Client: The target is a DUF551 domain-containing protein from Pseudomonadota.

Target sequence: MRLKITNIRDQGDLDKERIVMKVESAGNVGEFLLIQSAHLNNAVTNDVYHTYWFPDKSVNVGDFVVLYTKVGKNSEKPFKDVKSHFFYWGKTKTIWDRDDCAAVLMHAPEWESFKTE

Starting nanobody, numbered sequentially: EVQLVESGGGVVQPGGSLRLSCAASGFTLGEYIMYWYRQAAGIERELIASIGVKGTDEYVDSVKGRFTISRDNSENTMYLQMNSLRAEDTGLYYCAKEVPPDPDSSDQWLDWADVWGQGTLVTVSS

Consultant: All structures and binding effects here are computed predictions, not experimental measurements.

Client: What does P101Y, in the binder's CDR3, do in round one?

Consultant: It is predicted to destabilize the complex. Neither version has a reliable pose, so contacts cannot say why, though proline's rigidity may help shape the loop.

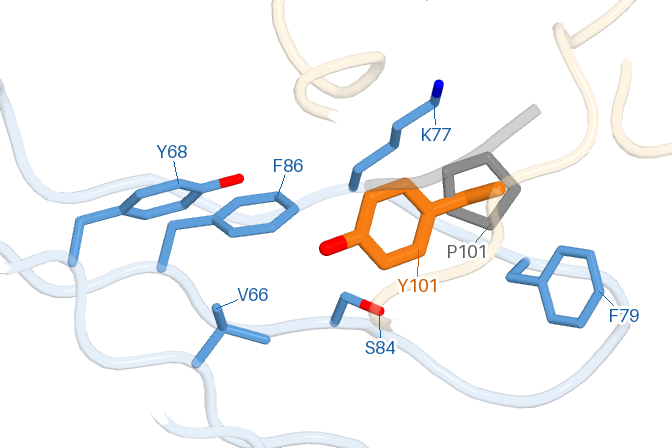
P101Y near target V66, Y68, K77, F79, S84 and F86, with the old binder overlaid on the new pose (old side chain gray, new orange, target blue). Each close-up shows one of several predicted models, with close polar atoms joined by dashes; only those that persist from model to model count as bonds in the text.

Client: And P101L+W109F, both in CDR3?

Consultant: This pair is also predicted to destabilize the complex. The binder's placement remains uncertain, and the effects of replacing the proline and shrinking the aromatic cannot be separated.

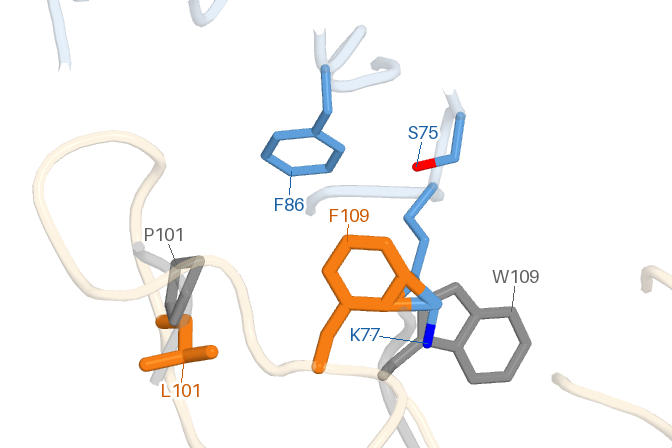
P101L+W109F near target S75, K77 and F86, with the old binder overlaid on the new pose.

Client: What about V53W+D104F, in CDR2 and CDR3?

Consultant: Predicted stability is about the same. Two added aromatics produce no dependable pose, and the start remains the running best.

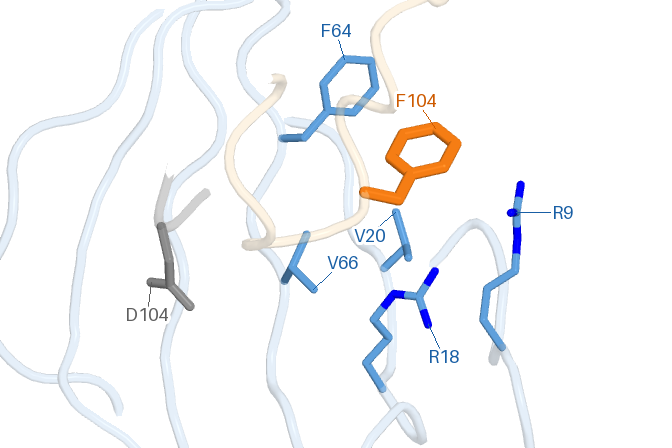
D104F near target R9, R18, V20, F64 and V66, with the old binder overlaid on the new pose.

Client: How does V53I fare?

Consultant: It is predicted to destabilize the complex. Isoleucine adds just one carbon, and without a trustworthy pose the cause is unclear.

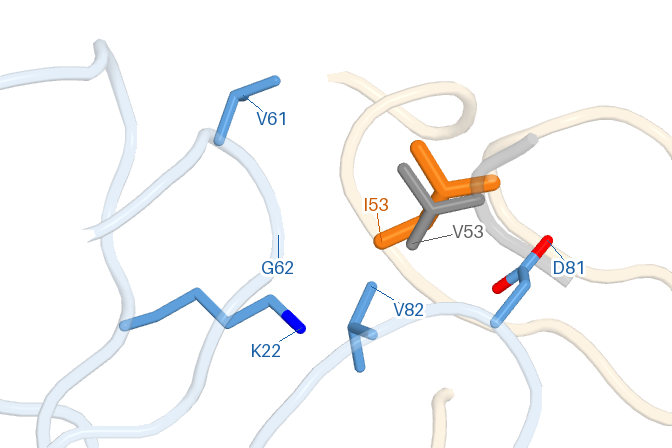
V53I near target K22, V61, G62, D81 and V82.

Client: And V99A, in CDR3?

Consultant: This mutation is predicted to stabilize the complex greatly and becomes the running best. The binder now takes a well-defined pose, in which A99 only grazes target F64. The smaller side chain may let CDR3 settle against the target while contributing little contact itself.

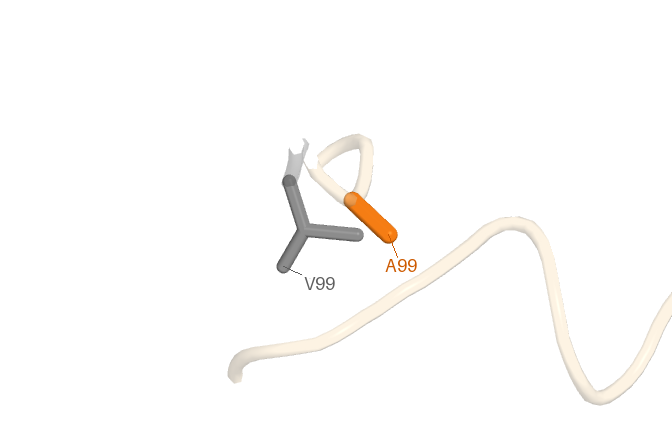
V99A, with no target residue near enough to draw.

Client: With A99 kept, what does E31L do in CDR1?

Consultant: It is predicted to stabilize the complex and is carried forward. E31 rests against target K22 and E24, placing two negative charges close together. Leucine keeps the backbone hydrogen bond to K22 and the packing against E24, so the gain probably comes from relieving that repulsion.

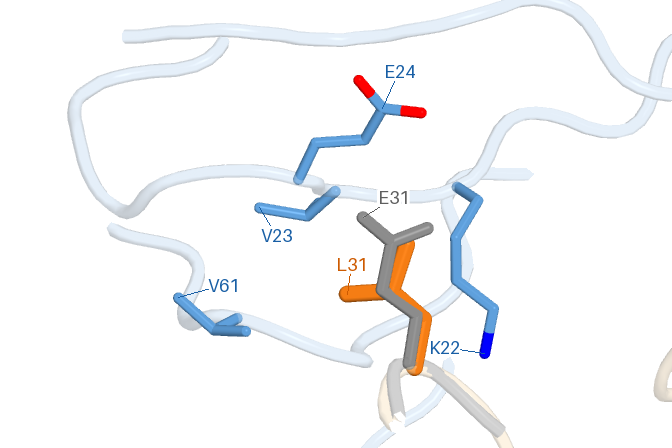
E31L near target K22, V23, E24 and V61.

Client: What about I33T+D114Y, in CDR1 and CDR3?

Consultant: Together they are predicted to destabilize the complex. I33 lies against target F79, K80 and V82, whereas the smaller, more polar threonine reaches only K80. Y114 gives up a faint contact with target R9, and other contacts rearrange. Lost hydrophobic packing is a plausible cause, but neither mutation is isolated.

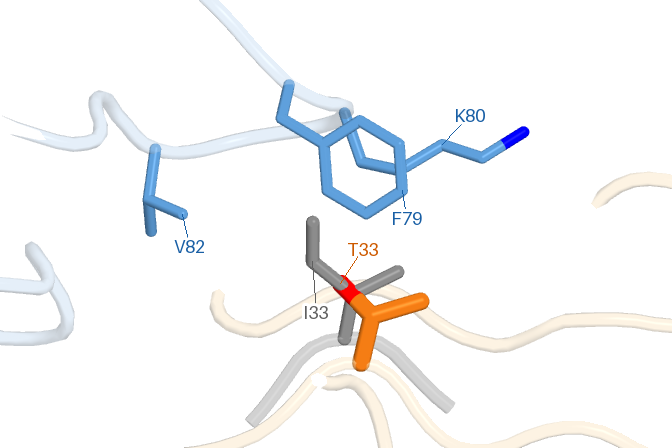
I33T near target F79, K80 and V82.

Client: And A99R+P101Q, in CDR3?

Consultant: The prediction is a strongly destabilized complex, with no clear pose. Arginine adds bulk and charge where alanine outperforms valine, while glutamine replaces a proline nestled against target F64, S84 and F86. Either could upset the loop's fit.

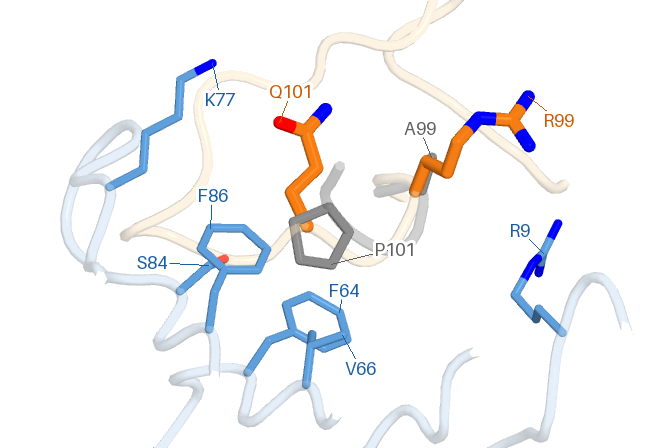
A99R+P101Q overlaid on the earlier pose, near target R9, F64, V66, K77, S84 and F86.

Client: What happens with G52R+V53H, in CDR2?

Consultant: They are predicted to destabilize the complex severely. R52 forms a salt bridge with target D81, which glycine hardly reaches. However, H53 retains only target V82, losing valine's packing against V61 and G62 and its backbone hydrogen bond to D81. Binder I33 also slips off target F79 and V82. The new polar contacts apparently cannot make up for the disturbed fit.

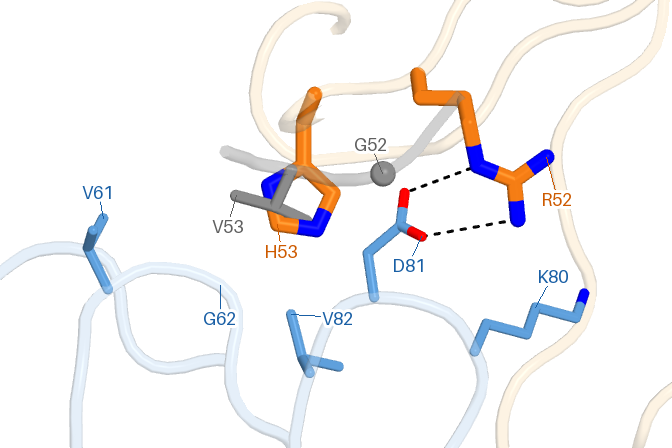
G52R+V53H near target V61, G62, K80, D81 and V82.

Client: And Y35D+S105D, in CDR1 and CDR3?

Consultant: This round is predicted to destabilize the complex. Both positions go from glancing contacts to specific ones: D35 pairs with target K80, and D105 makes a backbone hydrogen bond to target K77. Meanwhile, binder E98 and P101 leave target F64, and E98 loses its salt bridge to target K22. The lost packing may outweigh the gains.

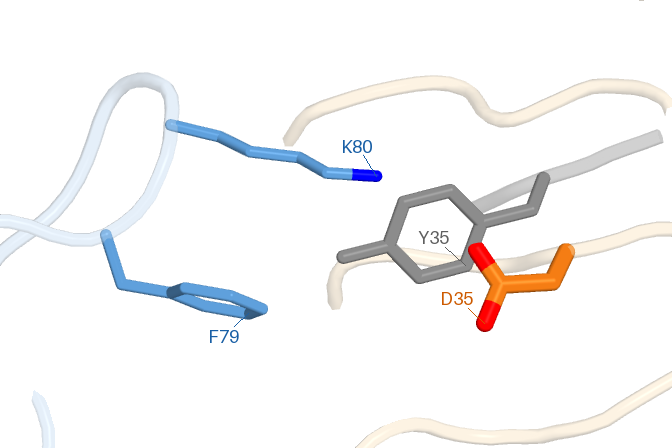
Y35D near target F79 and K80.

Client: What about D57T+W109P, in CDR2 and CDR3?

Consultant: The pair is predicted to stabilize the complex, and both join the running best. Neither position touches the target consistently, before or after, but binder P103 and S105 gain hydrogen bonds to target K77. That suggests an indirect effect on loop shape, which cannot be credited to either mutation alone.

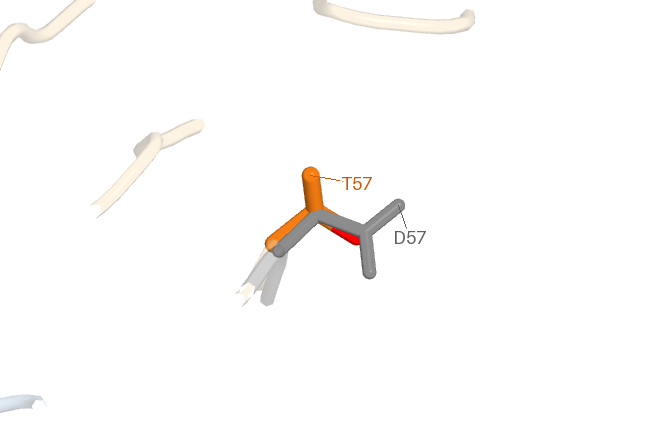
D57T, with no target residue near enough to draw.

Client: How does I33E+G55H do, in CDR1 and CDR2?

Consultant: A large destabilization is predicted. E33 keeps target K80 but loses F79 and V82, hydrophobic residues that probably suit a carboxylate poorly. H55, like glycine, only brushes target D81, while neighboring binder T56 loses its packing and backbone hydrogen bond there.

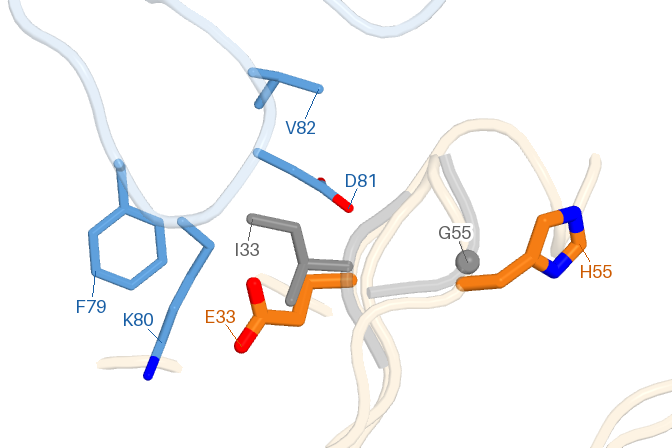
I33E+G55H near target F79, K80, D81 and V82.

Client: And Y32K, in CDR1?

Consultant: On its own, it is predicted to destabilize the complex sharply. Tyrosine sits against target K22 and F64, whereas the lysine variant has no reliable pose. Removing the ring and putting a positive charge beside K22 could both contribute.

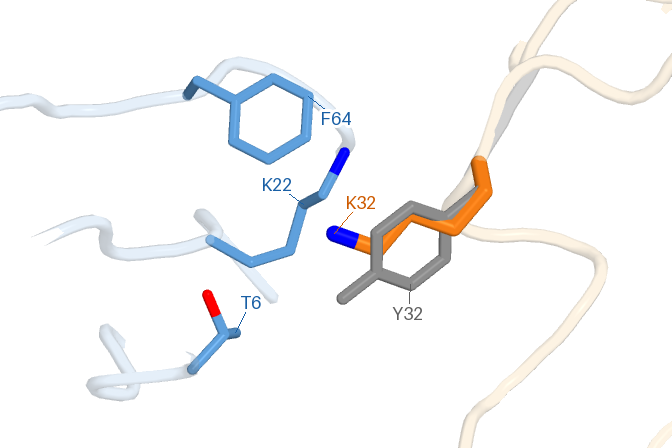
Y32K overlaid on the earlier pose, near target T6, K22 and F64.

Client: What does G52N+E58Y do in CDR2?

Consultant: It is predicted to destabilize the complex greatly. Y58 makes no lasting contact to replace E58's salt bridge with target K80. N52 presses against target D81, while binder K54 and T56 each lose a hydrogen bond to that residue. As with arginine, a side chain at 52 may crowd the loop, though neither is tested alone.

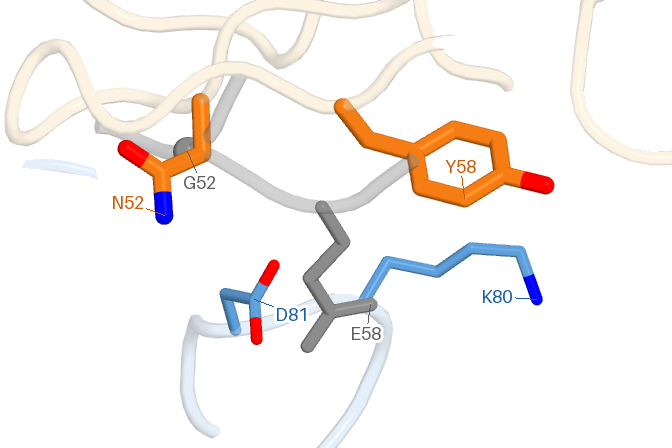
G52N+E58Y near target K80 and D81.

Client: And L31S+P101L, in CDR1 and CDR3?

Consultant: Strong destabilization is predicted, and the pose becomes uncertain. In the running best, L31 leans on target K22 and E24, and P101 fits against target F64, V66, S84 and F86. Serine offers less packing surface, and leucine, though hydrophobic, lacks proline's backbone constraint. Either could matter.

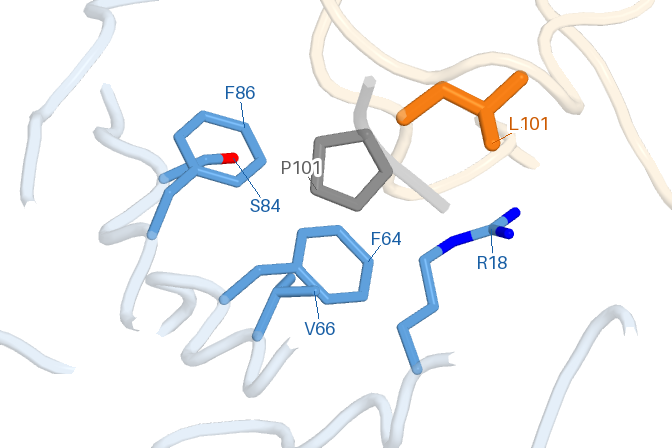
P101L overlaid on the earlier pose, near target R18, F64, V66, S84 and F86.

Client: What about E98Q, in CDR3?

Consultant: It is predicted to leave stability essentially unchanged, so the running best keeps E98. Glutamine loses the salt bridge to target K22 but still lies against target F64, suggesting that the charge is dispensable here.

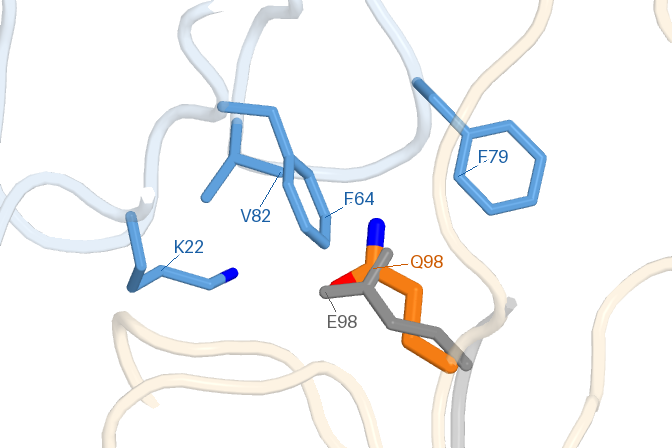
E98Q near target K22, F64, F79 and V82.

Client: And I33L+W112E, in CDR1 and CDR3?

Consultant: These are predicted to destabilize the complex heavily. L33 keeps target F79 and K80 but misses V82, and E112 loses tryptophan's packing against F79 and K80. CDR2 also sheds contacts with target V61 and D81. Uncovering this patch probably hurts, although each mutation's share is unknown.

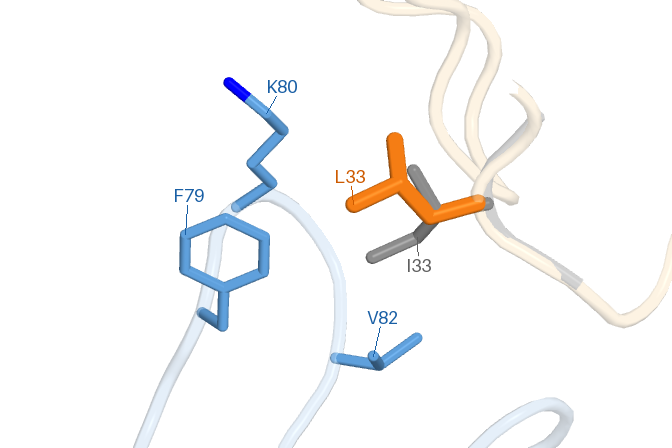
I33L near target F79, K80 and V82.

Client: Which design ranks highest overall?

Consultant: The one carrying E31L+D57T+V99A+W109P, predicted to form a far more stable complex than the start, with a confidently modelled interface.

Its sequence: EVQLVESGGGVVQPGGSLRLSCAASGFTLGLYIMYWYRQAAGIERELIASIGVKGTTEYVDSVKGRFTISRDNSENTMYLQMNSLRAEDTGLYYCAKEAPPDPDSSDQPLDWADVWGQGTLVTVSS

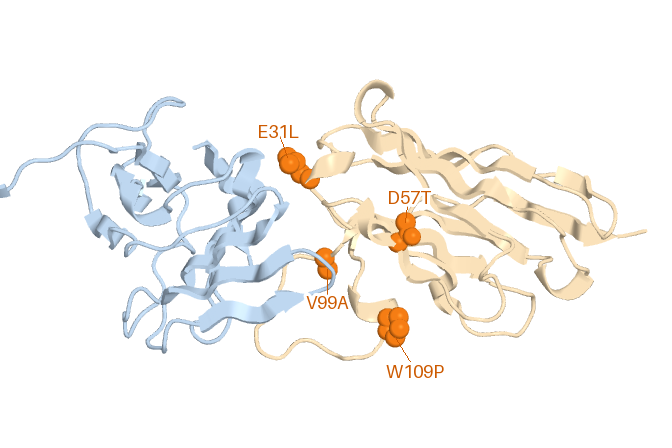
The whole final complex, with the target pale blue, the binder pale orange and the side chains that differ from the start as orange spheres.

Client: So what does this target want from a binder?

Consultant: The predictions favor closely fitted hydrophobic contact with its strands. That means an aromatic at binder position 32 against target K22 and F64, proline at 101 against target F64, V66 and F86, and valine at 53 against target V61 and V82. Binder I33 and W112 cover target F79 and K80, though the evidence for both comes from paired mutations.

Around that core, they favor uncharged leucine at 31 beside target E24, a small residue at 99, and T57 together with P109. Binder position 98 accepts glutamate or glutamine. Polar contacts complete the modelled interface: CDR2 hydrogen bonds to target D81, binder P103 and S105 reach target K77, and acidic binder E58 and D114 pair with target K80 and R9, respectively.

The predictions argue against lysine at 32 and, more tentatively, against polar residues at 33, bulk at 52 or 99, and new salt bridges that come at the cost of existing packing.